# Shaping a small binder for MsrB

Our target is MsrB from Lactococcus lactis subsp. cremoris, a peptide methionine sulfoxide reductase, which repairs oxidized methionine.

Here is its sequence: MKKEELKKKLSPLAYRVTQENGTEAPFTNEFDDFFEKGLYVDIVSGEPLFTSLDKYQSGCGWPAFTQPIDKKMVKEKRDKSLFMERTEVRSSNADSHLGHVFTDGPLDKGGLRYCINSAALRFIPFDQLESEGYGDYIKYFS

The site consists mostly of loops around a few strand residues. Facing it is a 71-residue, three-helix minibinder.

We start from this design: MDIDDVDFNDVESIMRFILEVFRKYPDPGSPERKKLLIEAYARLRAELKGMEPHDIDQLFFDLMNKARNKR

The predicted pose of the binder on its target:
């Protein structure tokens, strides 16, 4: 999808986050304090990224997941701000900036914290997975 | 720890406050922790009005994650 079409389809915040590697505001973002059962997909492509089963309360102001639905759906790149080196997480198909992964996650769940911008995600409630065309992912919630 | 003693024009002062909050309230579900961190963010937004909002958000992201990694 071309940049001009993305600017028309995406909110300004979603465009800044996914296409320009932006960071959204902490605490007030859509999914920070949101724990409904369902699937998180890339807001650009609809590719599946995370499930609610892997979402947890990190207390840092952005949605946190212990793992993606499948490691093939995300890719990692090192980036560097002026103050720290980080591991950026992008979607594999749309190449959207999603957020970053850190090694300070729950040890009993693998030790990773995927710290993700809400603006990069669209949420599909569990009871709508079939009707939205995501029926193949119902099995991940058993 | 008193948020009124924090110098919001000094990155190190802000990070020390965030670190002390994490140490005093280690439970990520603590309402006291959340309240203090929300207040720190609000004060940062108020003090750095000349900065673009998204740059303030990026700064806060870095400060939070640096403080978390100093444990």
């Amino acid at each position: 999808m071309k940049k001009e079409e993305l600017k028309k389809k995406l909110s300004p915040l979603a465009y800044r986050v996914t296409q320009e590697n932006g960071t959204e505001a902490p605490f007030t973002n859509e999914f920070d304090d949101f724990f409904e059962k369902g699937l998180y997909v890339d807001i650009v492509s609809g590719e599946p990224l995370f499930t609610s089963l892997d979402k947890y309360q990190s207390g840092c102001g952005w949605p946190a997941f212990t793992q993606p639905i499948d490691k093939k759906m995300v890719k990692e790149k090192r980036d560097k701000s002026l103050f720290m080196e980080r591991t950026e997480v992008r979607s594999s198909n749309a190449d959207s900036h999603l957020g970053h992964v850190f090694t300070d996650g729950p040890l009993d769940k693998g030790g990773l914290r995927y710290c993700i911008n809400s603006a990069a995600l669209r949420f599909i409630p569990f009871d709508q997975l079939e009707s939205e065309g995501y029926g193949d992912y119902i099995k991940y919630f058993s | 720890m008193d948020i009124d003693d924090v110098d919001f024009n000094d990155v190190e002062s802000i990070m020390r406050f965030i670190l002390e909050v994490f140490r005093k309230y280690p439970d990520p579900g603590s309402p006291e922790r959340k309240k203090l961190l929300i207040e720190a963010y609000a004060r940062l937004r108020a003090e750095l009005k000349g900065m673009e909002p998204h740059d303030i958000d990026q700064l806060f992201f870095d400060l939070m994650n640096k403080a978390r990694n100093k444990r």

Every structure and binding effect I describe is computed, and none is measured.

## Helix 3 and the target's loops

Trial 1 makes three edits in binder helix 3: L to Q at position 63, K to Y at position 66, and R to M at position 68. The leucine has no steady partner, the lysine touches target F83, and the arginine pairs with target D104 beside target R113. Predicted affinity improves, so we keep all three. Glutamine reaches target F83, tyrosine covers target F83 and M84, and methionine preserves the arginine's packing. Relieving repulsion with target R113 may help, though we cannot separate the edits.

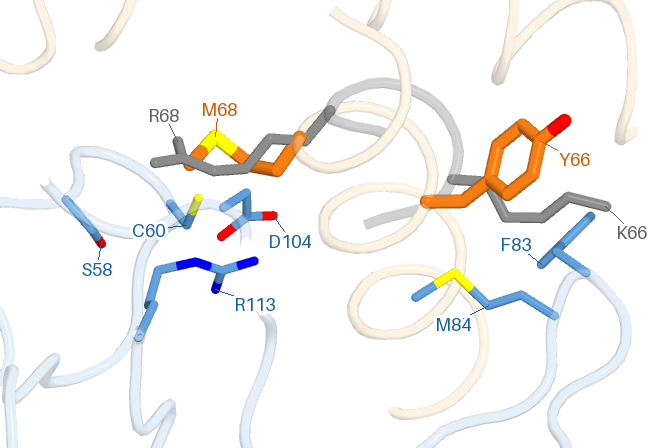
R to M at position 68 and K to Y at position 66, old side chains gray and new orange, with target F83, M84, D104 and R113 in blue. Here and below, any dashes link polar atoms that lie close in one sampled model; the text counts only contacts that most of the models share.

Trial 2 is Q to M at position 63, against target F83. The edit is likely neutral for binding, and glutamine stays. Methionine meets the same ring, so either side chain seems adequate.

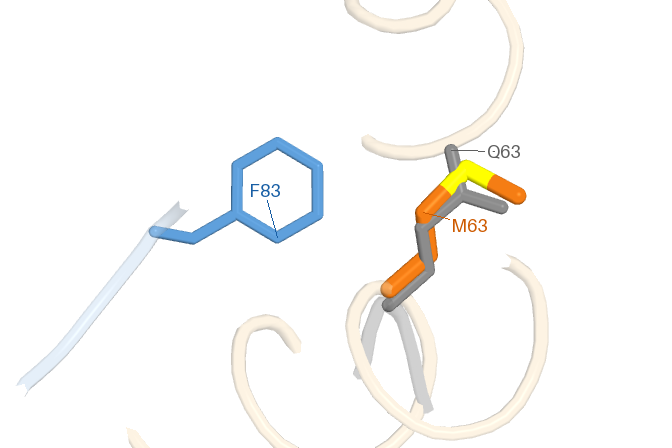
Q to M at position 63, beside target F83.

Trial 3 combines P to G at position 28, H to L at position 54, and D to N at position 57. Proline touches target S58, histidine target R16, and aspartate target E24 and A25. The modelled hold becomes slightly tighter, and we carry these forward. Glycine makes little contact, leucine keeps the histidine's partner, and asparagine hydrogen-bonds to the backbone of target T23. Removing a negative charge beside target E24 plausibly contributes.

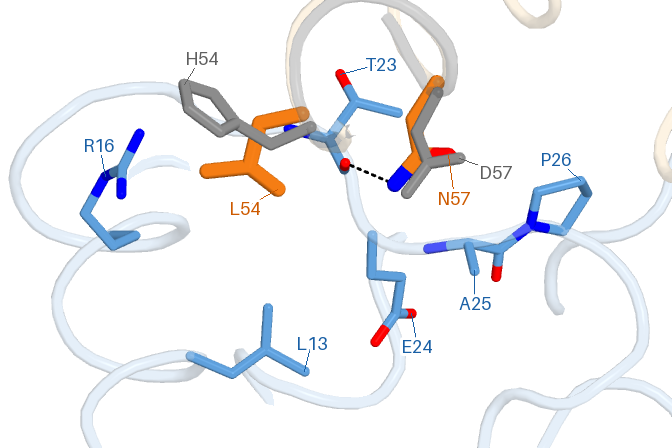
D to N at position 57 and H to L at position 54, with target R16, T23 and E24.

Trial 4 makes Y to F at position 41, F to D at position 61, and Y to I at position 66. The tyrosines touch target P26 and M84 respectively, while phenylalanine occupies a pocket of target T23, W62, H100 and F102. Predicted affinity declines sharply, and we drop the edits. The binder cannot be placed reliably, so blaming a charge in that pocket is only a guess.

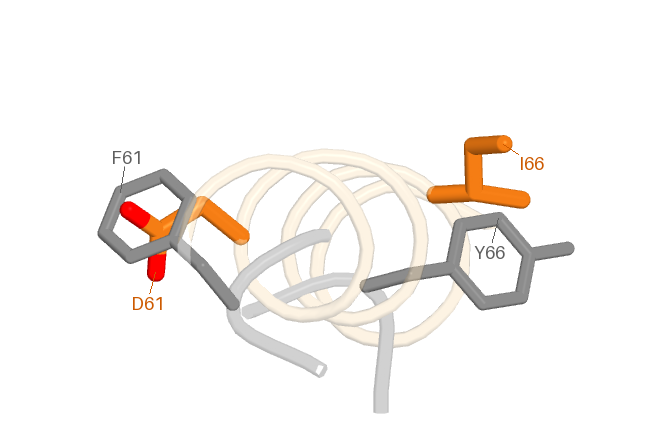
F to D at position 61 and Y to I at position 66, with the old binder overlaid on the new pose.

Trial 5 pairs G to D at position 50, which lacks a steady partner, with Q to R at position 58, which hydrogen-bonds to target T23. The pair is likely detrimental to binding, and we discard it. Aspartate finds no partner and arginine only grazes target T23, so the lost hydrogen bond may matter.

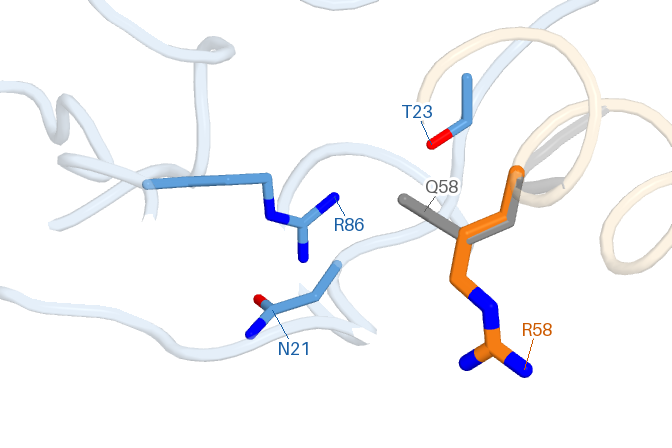
Q to R at position 58, with target N21, T23 and R86.

Trial 6 makes I to F at position 38, N to L at position 65, and Y to W at position 66. The old residues touch target F27, F102 and M84 respectively, and asparagine also hydrogen-bonds to target R113. The modelled hold is far looser, so none stays. Leucine still packs but cannot make that bond, and tryptophan shifts to target F83. Lost polarity or added bulk could be responsible.

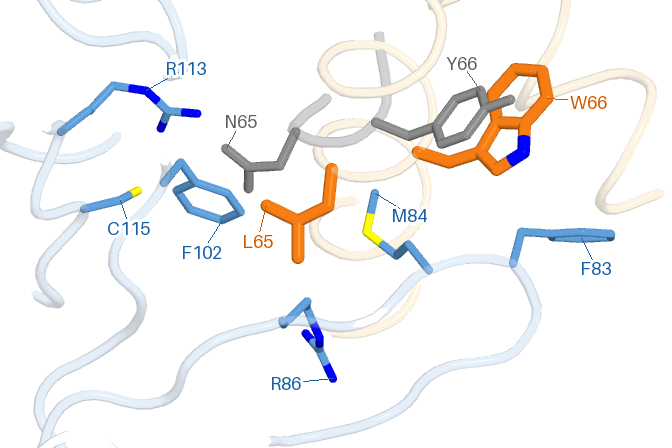
N to L at position 65 and Y to W at position 66, with target F83, M84, F102 and R113.

## The pocket around target W62 and its surroundings

Trial 7 makes L to W at position 37, F to Q at position 61, and M to I at position 64. Leucine touches target F27, phenylalanine the pocket, and methionine target C60 and W62. Predicted affinity holds steady, and the best design so far stands. Glutamine retains target T23 and W62, and isoleucine only target C60. The pocket may tolerate a neutral polar group, or gains elsewhere may compensate.

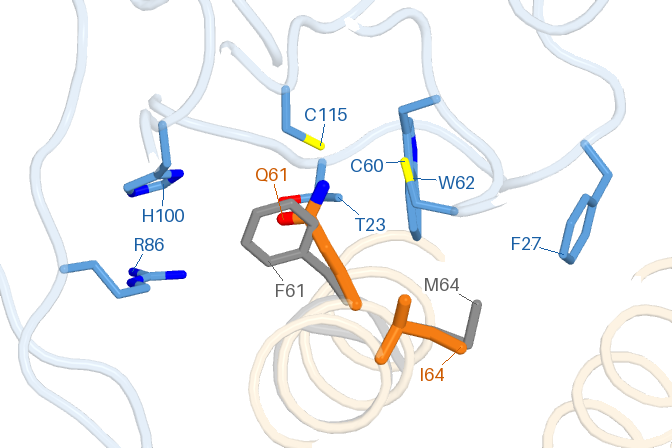
F to Q at position 61 and M to I at position 64, with target T23, C60 and W62.

Trial 8 pairs F to Y at position 61, in the pocket, with N to M at position 69, which skims target T103 and D104. The pair is likely slightly beneficial for binding, and we keep it. Tyrosine hydrogen-bonds to target H100 and the backbones of target H100 and C115, while methionine rests on target F102 and D104. Both the satisfied hydroxyl and the added packing could help.

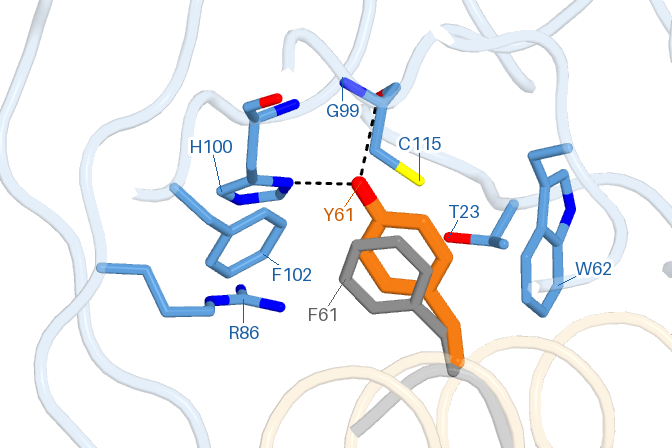
F to Y at position 61, with target W62, H100 and C115.

Trial 9 is I to Q at position 38, against target F27. It leaves the modelled hold as it was, and isoleucine stays. Glutamine lies on the same ring, suggesting a tolerant contact.

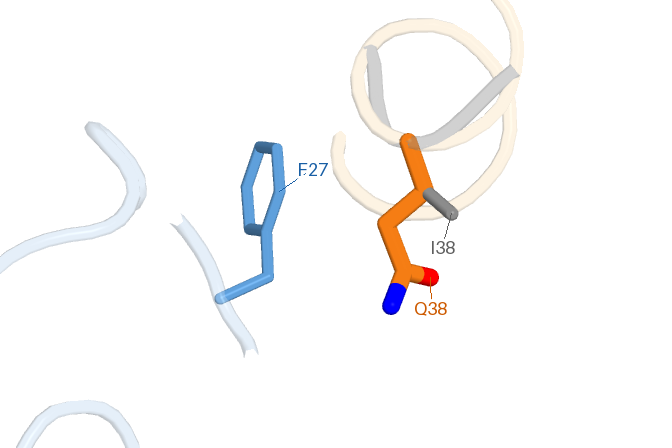
I to Q at position 38, beside target F27.

Trial 10 is M to L at position 69, against target F102 and D104. Predicted affinity declines steeply, so methionine stays. Leucine merely brushes target M84, and binder V11, M15 and L59 lose target F83. Perhaps a branched chain fits poorly here and shifts the whole binder.

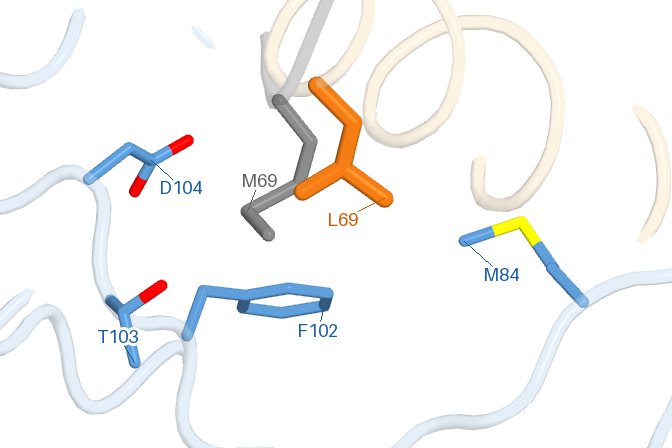
M to L at position 69, with target M84, F102 and D104.

Trial 11 pairs G to N at position 28, which skims the loop around target S58, with Y to D at position 61, in the pocket. The pair is likely detrimental to binding, and we drop it. Asparagine meets target S58. Aspartate gains a salt bridge with target R86 but loses the tyrosine's hydrogen bonds and most of its packing, probably a poor exchange.

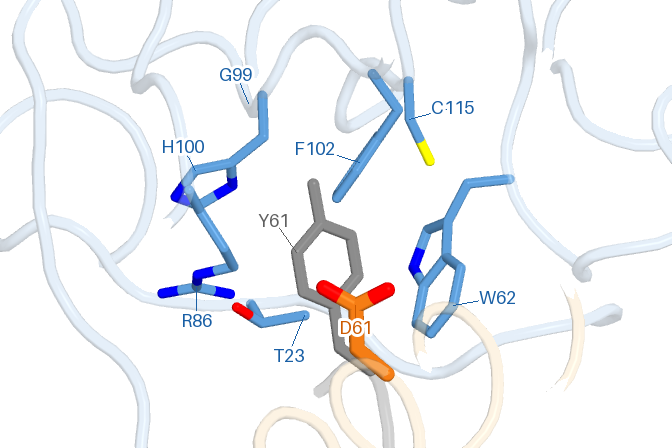
Y to D at position 61, with target W62, R86 and H100.

Trial 12 makes Q to K at position 58, Y to F at position 61, and M to S at position 69. Their partners include target T23, H100 and F102 respectively. The modelled hold is slightly looser, and we keep none. Lysine sits near the like-charged target R86, phenylalanine packs without hydrogen bonds, and serine makes little contact. Any could contribute, but the mild loss suggests that leucine's trouble at position 69 goes beyond missing contacts.

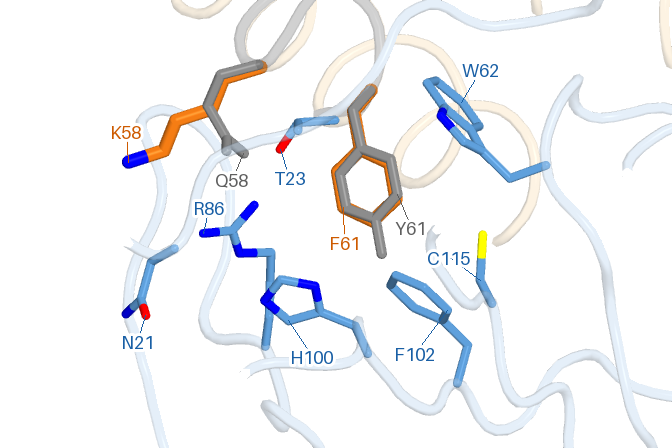
Y to F at position 61 and Q to K at position 58, with target T23, R86 and H100.

## The flanks at target F83 and F27

Trial 13 revisits Q to M at position 63, against target F83. This time predicted affinity improves slightly, and we keep it. Methionine touches the same ring. A nonpolar chain may suit it, but the contacts do not explain the difference from trial 2.

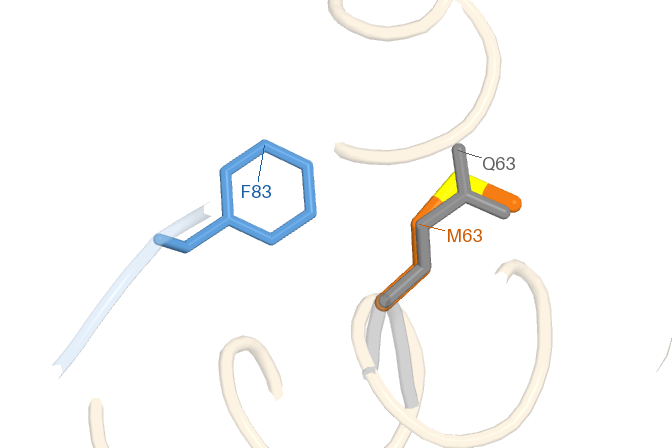
Q to M at position 63, beside target F83.

Trial 14 is K to R at position 34, where lysine touches target F27 and forms a salt bridge with target D33. The edit is likely neutral for binding, so lysine stays. Arginine bridges to target D32 instead and hydrogen-bonds to the backbone of target F27, apparently an even trade.

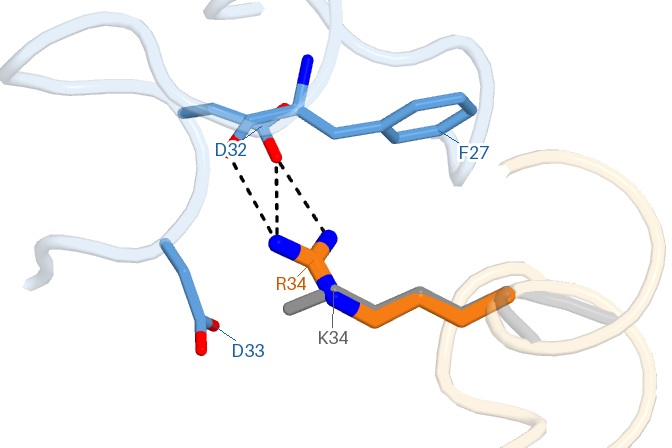
K to R at position 34, with target F27, D32 and D33.

Trial 15 is Y to M at position 66, against target F83 and M84. The modelled hold is unchanged, and tyrosine stays. Methionine covers both partners, so a ring seems unnecessary.

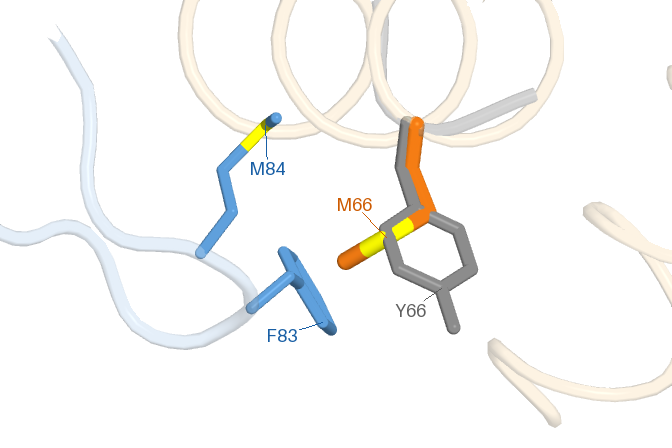
Y to M at position 66, with target F83 and M84.

Trial 16 makes F to L at position 22, K to R at position 34, and R to T at position 71. Phenylalanine grazes target G59 and C60, lysine pairs with target D33, and the terminal arginine brushes target D104. Predicted affinity holds steady, and we adopt none. Binder R34 again pairs with target D32, while the other positions lose contacts that seem dispensable.

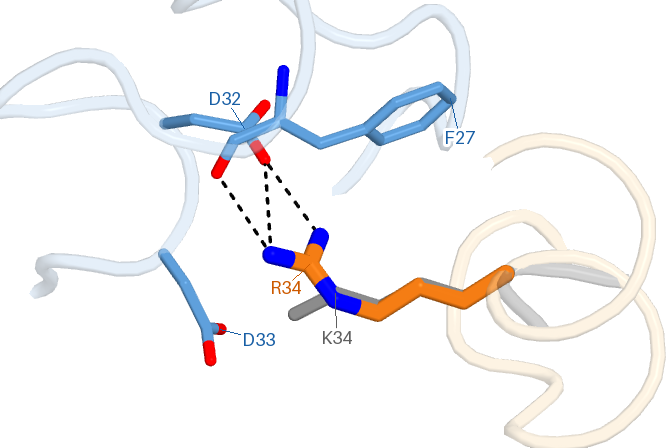
K to R at position 34, beside target F27, D32 and D33.

Trial 17 combines K to R at position 34, paired with target D33, and E to D at position 52, which hardly reaches target R16. Together they are likely neutral for binding, and neither stays. Arginine bridges to target D32 and aspartate to target R16, but binder R33 loses its hydrogen bond to target S58, possibly offsetting any gain.

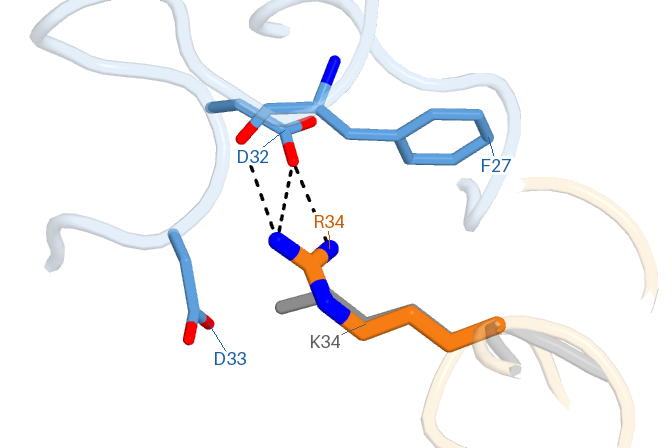
K to R at position 34, near target F27, D32 and D33.

## The whole interface

The best design overall carries the edits of trials 1, 3, 8 and 13. It is predicted to bind far better than the start, with a confidently modelled interface.

Here is its sequence: MDIDDVDFNDVESIMRFILEVFRKYPDGGSPERKKLLIEAYARLRAELKGMEPLDINQLFYDMMNYAMMKR

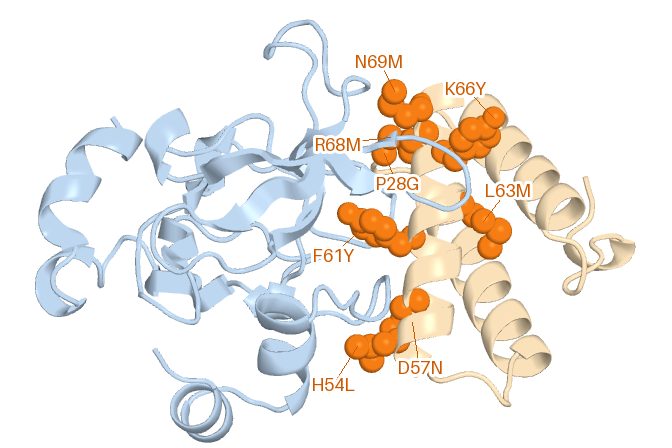
The final complex, with the target pale blue, the binder pale orange, and side chains that differ from the start as orange spheres.

So what does this target want? The predictions favor an interface carried by binder helix 3, with tyrosine at position 61 packing and hydrogen-bonding in the pocket, and flexible methionine at position 69. They favor uncharged packing at positions 63, 64, 66 and 68, and neutral amides at 57, 58 and 65, although much of that evidence comes from combined edits. On binder helix 2, positions 37 and 38 cover target F27 with some freedom, and position 34 accepts lysine or arginine.

The predictions argue most directly against leucine at position 69. With less certainty, they also discourage aspartate at position 61, positive charge at 58 or 68, and giving up the hydrogen bond from binder N65 to target R113.